Interviewer: The target is an EthD domain-containing protein from Actinomycetes: MARAQLIAYVSPSSPQQEEAFNQWYDEVHIPQVVERIPGVVGGNRFRLATAQLVSAAELPARRYLAVYELDTDDLQSLANRLAEALGDGTLDITDAIDMTDQAPVLHFYEPV

The starting nanobody, numbered sequentially, is: QVQLVESGGGLVQAGDSLRLSCAASGRTRGIIAMGWFRQAPGKERERVASILFRINKKDYADSVKGRFTISRDNAKRTLYLQMNTLKPEDTAVYYCAALDYRREVYWGQGTQVTVSS

Computed backbone of the complex, before any changes:
Amino acid sequence: MARAQLIAYVSPSSPQQEEAFNQWYDEVHIPQVVERIPGVVGGNRFRLATAQLVSAAELPARRYLAVYELDTDDLQSLANRLAEALGDGTLDITDAIDMTDQAPVLHFYEPV
Amino acid sequence: QVQLVESGGGLVQAGDSLRLSCAASGRTRGIIAMGWFRQAPGKERERVASILFRINKKDYADSVKGRFTISRDNAKRTLYLQMNTLKPEDTAVYYCAALDYRREVYWGQGTQVTVSS
């Protein structure tokens, strides 16, 4: 069975915070989401590559991507639980994520 | 430190609209949520509306749903509250609040909104 996915486009809050952003994401954030949000079975991270089909002006502003694999019978319930967890202390938070100029974009995708 | 300065309050008639603004300055990088609270004389402060920045989740008190809209302008570091169809019951001092990644809360000085019948 193909799994649903959560796609998150994210940027560090500044160039000075980029190392901390990557370390926190890898060592804290993804493990916590996988451990604490039922239905999230894994997560992988990516950075916008230099190899592209289009010019820099046409590329996304957010340079990092997180892809979570989801195994759930009720995707909306998982989404609601994640939204609560981001605000209720279930997941650690950081000042290393840009919350304003390049605020995160999170979208759920399901198999076709 | 984060400084929050509200503006846009005033005296209006029932049915009118107002837009409140909250300019944020200082160390704003770590702010994860902002919101509007209000306090009428003799009552406890209550949440009116809030945004959780990570997912742009907006929440409203039941008493204002459909009438008030919270939004932000990230470039200007400004939070807004559009208040439509105002009622005398909306009369209060309105406060802007910000929550940072350490769970510390910062408050503005408040702006008075008075709605006459």
């Amino acid at each position: 069975m193909a799994r649903a996915q959560l796609i998150a486009y994210v940027s560090p809050s500044s160039p000075q915070q980029e190392e901390a952003f990557n370390q926190w994401y890898d060592e804290v954030h993804i493990p916590q989401v996988v451990e604490r949000i039922p239905g999230v079975v894994g997560g992988n991270r990516f950075r916008l590559a230099t190899a592209q089909l289009v010019s820099a002006a046409e590329l996304p502003a957010r340079r990092y991507l997180a892809v979570y694999e989801l195994d759930t019978d009720d995707l909306q319930s998982l989404a609601n639980r994640l939204a609560e967890a981001l605000g209720d202390g279930t997941l650690d938070i950081t000042d290393a994520i840009d919350m304003t100029d390049q605020a995160p974009v999170l979208h759920f995708y399901e198999p076709v | 430190q984060v400084q929050l300065v509200e503006s846009g309050g005033g005296l209006v008639q029932a049915g009118d609209s107002l837009r409140l603004s909250c300019a944020a300055s200082g160390r704003t990088r770590g702010i994860i949520a902002m919101g509007w609270f209000r306090q009428a004389p003799g009552k406890e402060r209550e949440r009116v509306a809030s945004i959780l920045f990570r997912i742009n989740k907006k929440d409203y008190a039941d008493s204002v749903k459909g009438r008030f809209t919270i939004s932000r302008d990230n470039a200007k570091r400004t939070l807004y509250l559009q208040m439509n169809t105002l009622k005398p019951e909306d009369t209060a001092v309105y406060y802007c609040a910000a929550l940072d990644y350490r769970r510390e809360v910062y408050w503005g000085q408040g702006t008075q909104v008075t709605v006459s019948s």

Designer: Every structure and binding effect here comes from prediction rather than laboratory measurement.

Interviewer: The binder's Tyr101, in CDR3, rests against the target's Ile93, Thr94 and Asp95. What does Y101K do to binding?

Designer: It greatly weakens predicted binding, and the mutant finds no reliable placement. Lysine could pair with Asp95, but this loop probably needs the ring's broad surface more. Tyrosine stays.

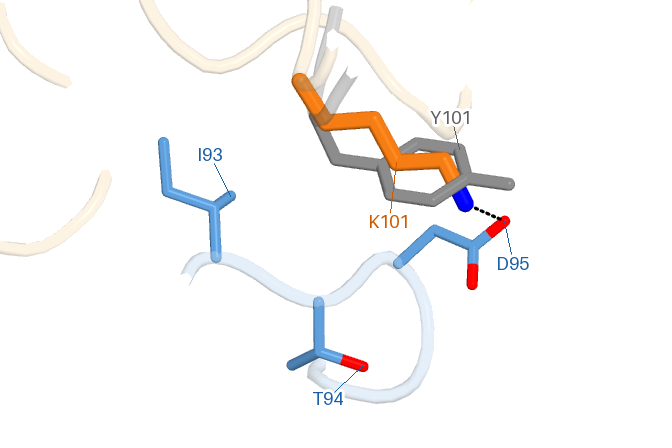
Y101K beside target Ile93, Thr94 and Asp95, with the old side chain gray, the new orange and target residues blue. In every panel, a dashed line is a polar contact in that particular model; only those that persist from model to model count as bonds in the text.

Interviewer: In CDR1, Ile32 touches the target's Ile93. Were the binder to carry I32F, how would it fare?

Designer: Likely better than the start, making this the best design so far. Phe32 keeps that contact, perhaps covering more hydrophobic surface. The binder's Arg29 also settles against target Asp95, and its Arg77 hydrogen-bonds to target Thr100.

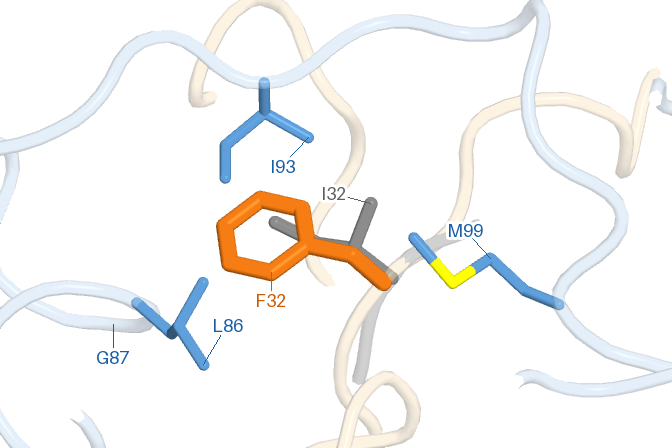
I32F with target Leu86, Gly87, Ile93 and Met99.

Interviewer: Gly30, also in CDR1, only grazes the target's Asp95. Can G30K be regarded as beneficial?

Designer: No, it is predicted to be highly detrimental. Lys30 forms a salt bridge with Asp95, but the binder's Arg29 loses its own, along with its contact with target Gln17. Although binder Ile55 gains target Leu106, the disturbance to CDR1 apparently costs more.

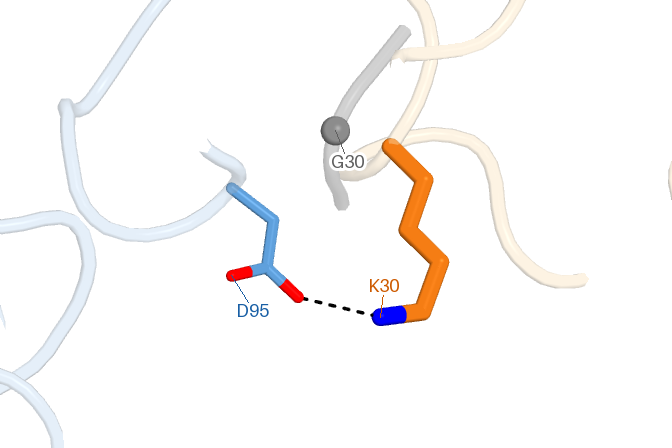
G30K with target Asp95.

Interviewer: The next mutant pairs G30V, at that same glycine, with R103A in CDR3, where arginine hydrogen-bonds to the backbone of target Gly87. What happens to binding?

Designer: It drops sharply in the prediction, with no dependable bound arrangement. Valine may constrain CDR1, and alanine cannot make that side-chain hydrogen bond, but their effects cannot be separated.

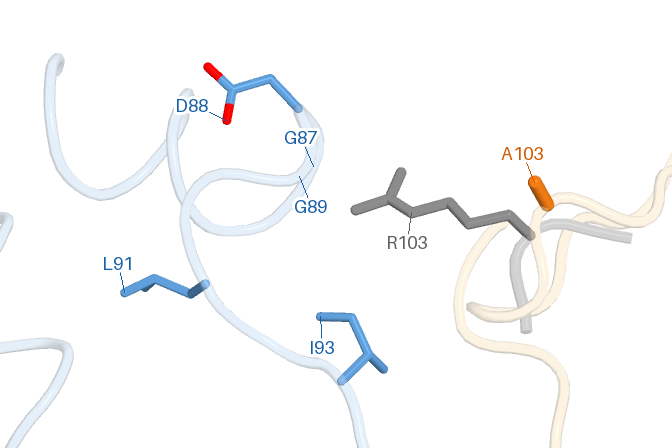
R103A, overlaid on the earlier design's pose, with target Gly87, Asp88 and Gly89 among its neighbors.

Interviewer: Leu52, in CDR2, lies against the target's helical Leu86 and Gly87, while Tyr101 covers target Ile93 through Asp95. How would L52Q with Y101R fare?

Designer: Likely far worse than the best design so far, and its position on the target is uncertain. Both swaps put polar groups where hydrophobic packing was, so either could be responsible.

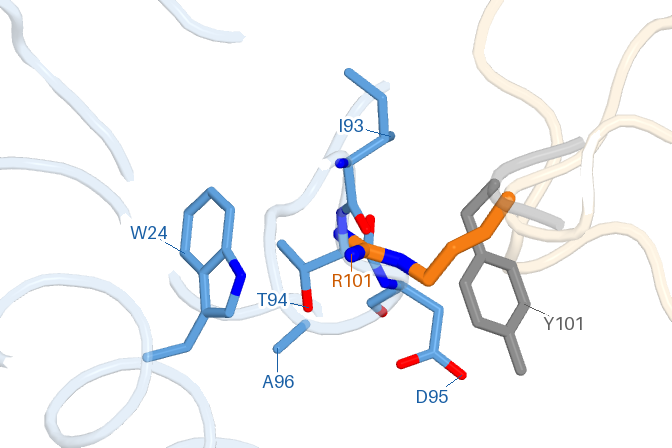
Y101R, overlaid on the earlier design's pose, near target Ile93, Thr94 and Asp95.

Interviewer: Is L52T, at that helix contact, beneficial together with F53M, where the binder's phenylalanine touches target Met99?

Designer: No, the pair is predicted to be very harmful, again without a trustworthy placement. Threonine is shorter than leucine and methionine lacks a flat ring, so CDR2 may lose its fit.

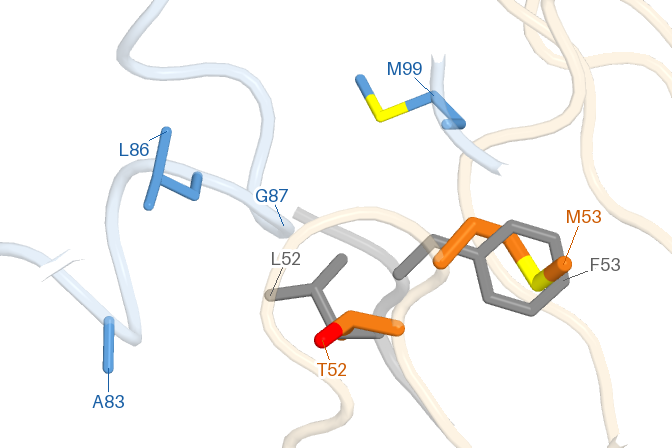
L52T and F53M, overlaid on the earlier design's pose, with target Ala83, Leu86, Gly87 and Met99.

Interviewer: Arg54, in CDR2, hydrogen-bonds to the target's Tyr25 and His29 and contacts its Leu86, Met99 and Pro104. What does R54F do?

Designer: It strengthens predicted binding and joins Phe32 in the best design so far. The hydrogen bonds go, but the ring keeps the other contacts and adds target Ile97 and Leu106. This hydrophobic pocket probably suits an aromatic group better than a buried charge. Nearby, binder Phe32 gains target Met99, while binder Ile55 leaves Leu86.

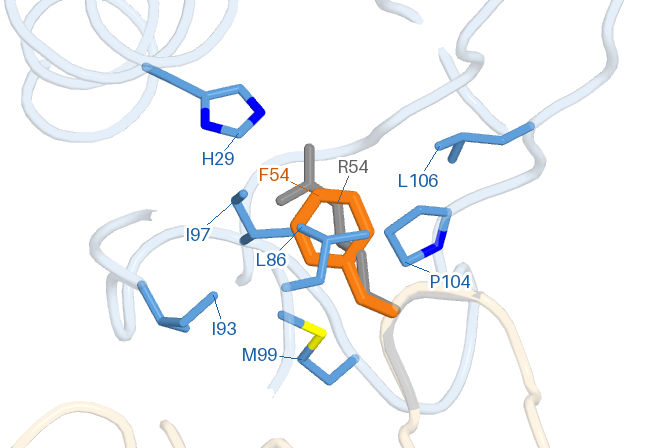
R54F among target His29, Leu86, Ile93, Ile97, Met99, Pro104 and Leu106.

Interviewer: Back at Gly30, skimming target Asp95, how would the binder fare with G30H?

Designer: Likely much worse. His30 touches and hydrogen-bonds to Asp95, but the binder's Arg29 loses its packing and salt bridge there. An uncharged side chain thus seems as disruptive as lysine.

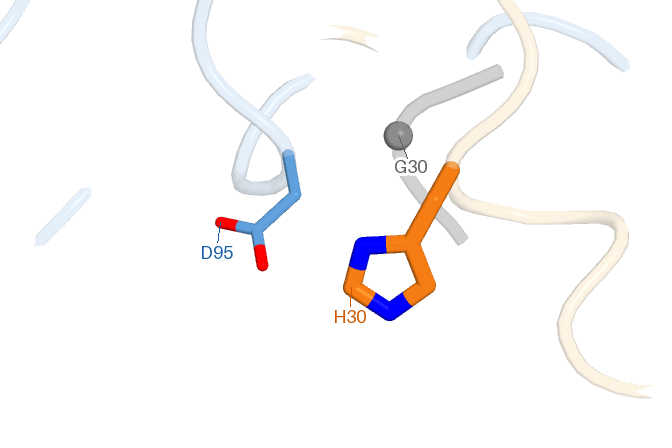
G30H with target Asp95.

Interviewer: The binder's Val105, in CDR3, has no consistent contact with the target. Is V105I beneficial?

Designer: No, it is predicted to be inconsequential. Isoleucine also stays clear of the target, so its extra carbon presumably has nothing to act on. Valine remains.

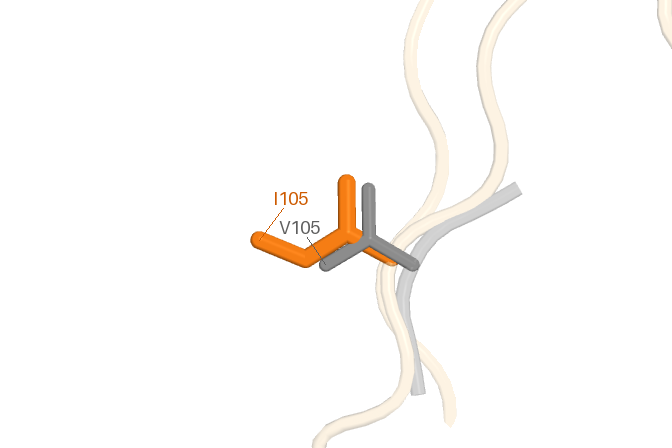
V105I, with no target residue near enough to draw.

Interviewer: Ile55, in CDR2, touches target Ala83, and Tyr101 still lies along target Ile93 through Asp95. What do I55Y and Y101M do together?

Designer: They greatly weaken predicted binding. Tyr55 adds target Leu86 and Leu106, and Met101 keeps the old partners, but binder Phe32 loses target Met99 and binder Leu52 loses target Gly87. Bulk at 55 may displace its neighbors, or the ring at 101 may be missed.

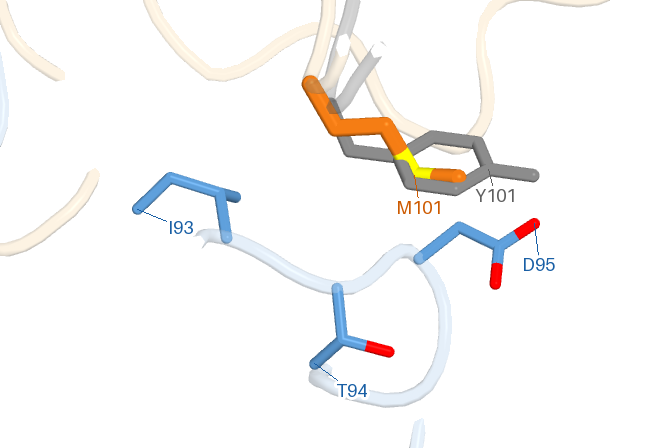
Y101M with target Ile93, Thr94 and Asp95.

Interviewer: Were the binder to carry G30R, replacing the glycine at the edge of target Asp95, how would it compare?

Designer: Likely far worse. Arg30 bridges to Asp95, while binder Arg29 loses both that residue and target Ser13. Glycine's small size or backbone freedom probably lets Arg29 sit properly.

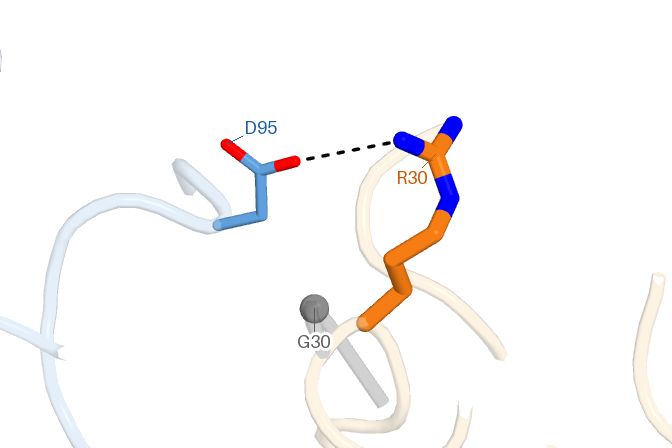
G30R with target Asp95.

Interviewer: Can I55M alone, at the contact with target Ala83, be considered beneficial?

Designer: No, it is predicted to be detrimental. Met55 trades Ala83 for target Leu106, which binder Phe54 loses, and binder Leu52 slips off target Gly87. Phe54 gains target Ile93 and binder Arg103 hydrogen-bonds to target Leu91's backbone, but compact isoleucine seems to fit the helix better.

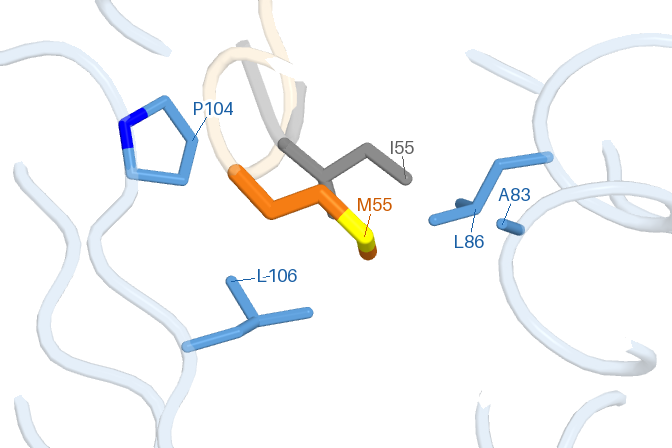
I55M with target Ala83, Leu86, Pro104 and Leu106.

Interviewer: The binder's Phe53 leans on target Met99. What does F53L do?

Designer: It weakens predicted binding. Leu53 still touches Met99, but binder Phe32 no longer does, and binder Ile55 reaching target Leu86 and Leu106 does not compensate. Phenylalanine's exact shape may organize the packing around Met99.

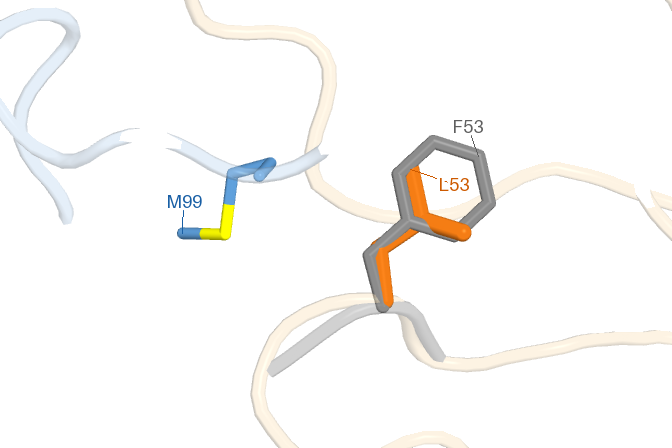
F53L with target Met99.

Interviewer: How would F53Y, at that Met99 contact, fare alongside F54V in the target's hydrophobic pocket?

Designer: Likely worse than the best design so far. Tyr53 holds Met99, but Val54 falls short of target Ile97 and Leu106, and binder Phe32 loses Met99. An underfilled pocket is plausible, though the added hydroxyl could also matter.

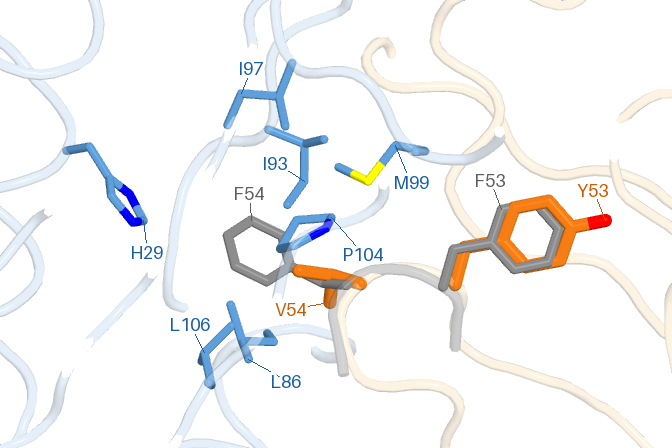
F53Y and F54V near target Leu86, Ile97, Met99, Pro104 and Leu106.

Interviewer: Is F53L, again at target Met99, beneficial when combined with R103A, at the hydrogen bond to target Gly87?

Designer: No, the predicted loss is large. Leu53 keeps Met99 and binder Phe32 loses it, as before, while Ala103 makes no lasting contact. F53L alone costs less, which suggests Arg103 is a real anchor.

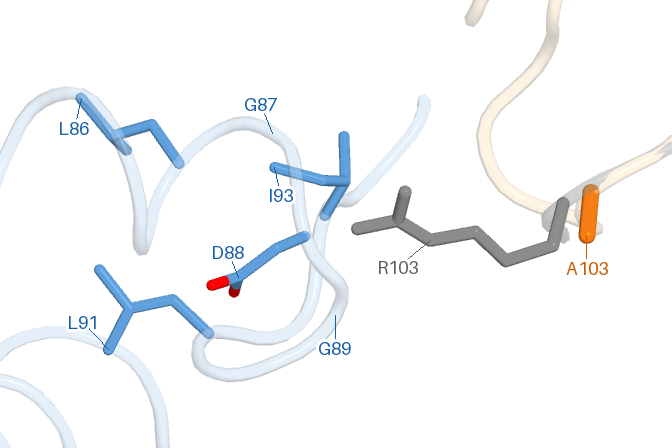
R103A near target Leu86, Gly87, Asp88 and Gly89.

Interviewer: Binder Phe32 touches target Ile93 and Met99, while neighboring Ala33 has no regular target contact. What do F32I and A33D do?

Designer: They strengthen predicted binding, and both enter the best design so far. The restored Ile32 keeps both contacts, and Asp33 stays off the target. Binder Phe54 gains target Ile93, and binder Arg103 gains target Asp88 and Gly89. Aspartate might help position the binder's loops, or isoleucine might suit the company of Phe54, but neither swap is isolated in this background.

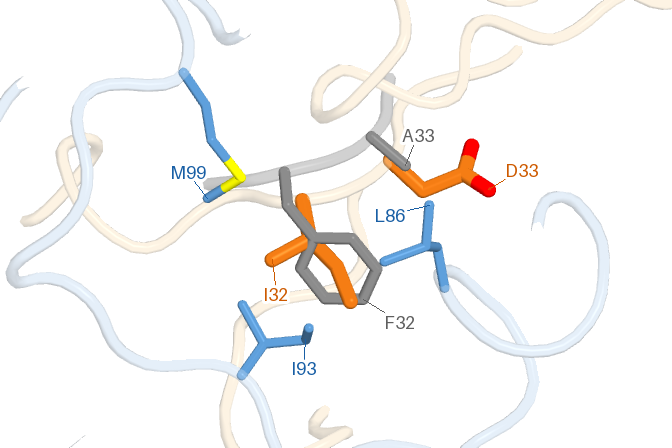
F32I and A33D with target Leu86, Ile93 and Met99.

Interviewer: With Phe54 filling the target's pocket and Tyr101 over target Ile93 through Asp95, how would F54V plus Y101E fare?

Designer: Likely far worse. Of the pocket residues, Val54 keeps only Leu86 and Pro104, though binder Ile55 picks up Leu86 and Leu106. Glu101 still touches Ile93 and Thr94 but brings negative charge close to Asp95. Lost packing and repulsion may both contribute.

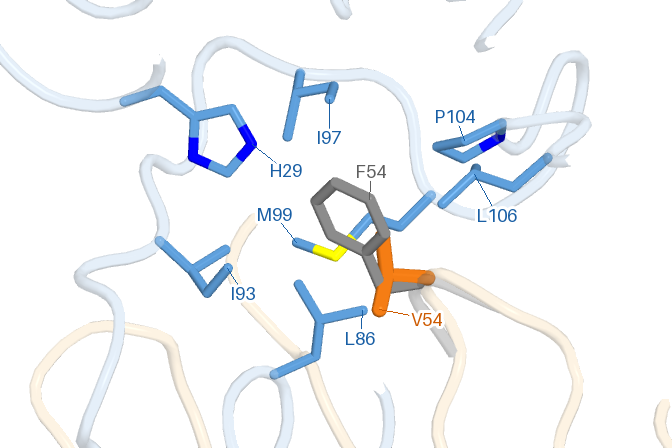
F54V near target Leu86, Ile93, Ile97, Met99, Pro104 and Leu106.

Interviewer: Arg27, in CDR1, forms a salt bridge with target Asp95. Is R27K beneficial?

Designer: No, predicted binding holds steady, and arginine stays. Lys27 loses the bridge, which may be dispensable because binder Arg29 already pairs with Asp95.

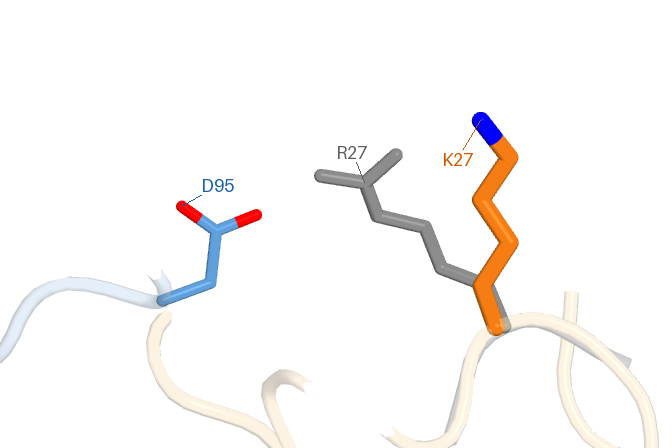
R27K with target Asp95.

Interviewer: The binder's Leu52 sits against target Leu86 and Gly87. What does L52Y do?

Designer: It weakens predicted binding. Tyr52 keeps no stable contact with the target, suggesting that leucine's size and shape suit this spot on the helix.

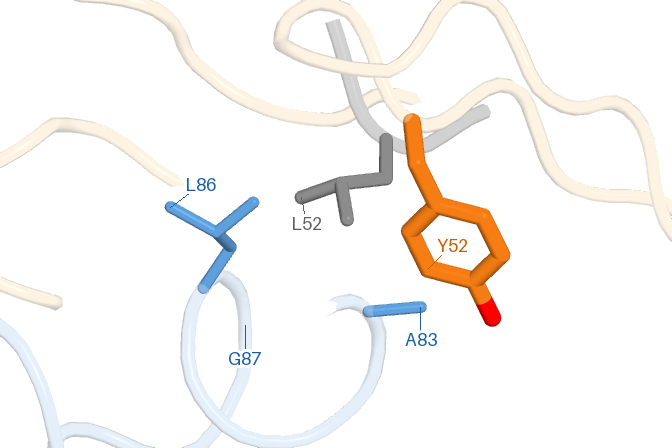
L52Y with target Ala83, Leu86 and Gly87.

Interviewer: Which design comes out best overall?

Designer: The one carrying R54F and A33D, with position 32 back to isoleucine. It is predicted to bind far better than the start, with a confidently modelled interface: QVQLVESGGGLVQAGDSLRLSCAASGRTRGIIDMGWFRQAPGKERERVASILFFINKKDYADSVKGRFTISRDNAKRTLYLQMNTLKPEDTAVYYCAALDYRREVYWGQGTQVTVSS

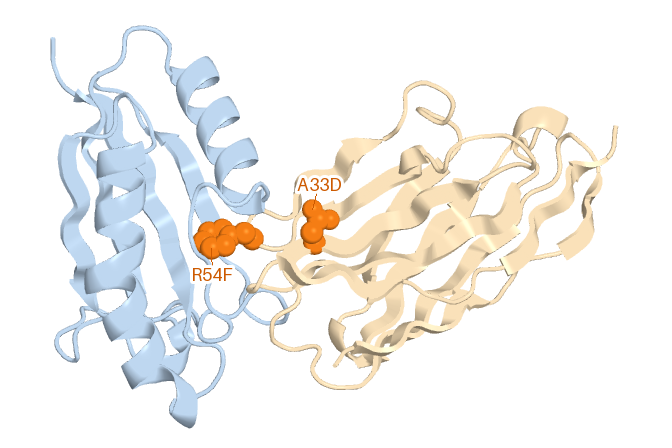
The final complex, target pale blue and binder pale orange, with side chains that differ from the start as orange spheres.

Interviewer: What does this target want from a binder?

Designer: The predictions favor a closely fitted hydrophobic center. Binder Phe54 fills the pocket of target Leu86, Ile93, Ile97, Met99, Pro104 and Leu106. Binder Leu52 and Ile55 supply medium-sized aliphatic chains against the helix, Phe53 puts a ring on Met99, and position 32 takes isoleucine or phenylalanine against Ile93. Asp33 accompanies the best result without a clear role.

Around that center, they favor the binder's Tyr101 along target Ile93 through Asp95, its Arg29 paired with Asp95, and its Arg103 at the backbone of Gly87. Framework Arg72 and Asn74 hydrogen-bond to the backbone of target Met99 and Thr100, though neither is varied.

They disfavor replacing binder Gly30 or Tyr101, shrinking Phe54 or Arg103, and reshaping positions 52, 53 or 55. Above all, they warn against adding a contact that pushes a well-placed neighbor off the target.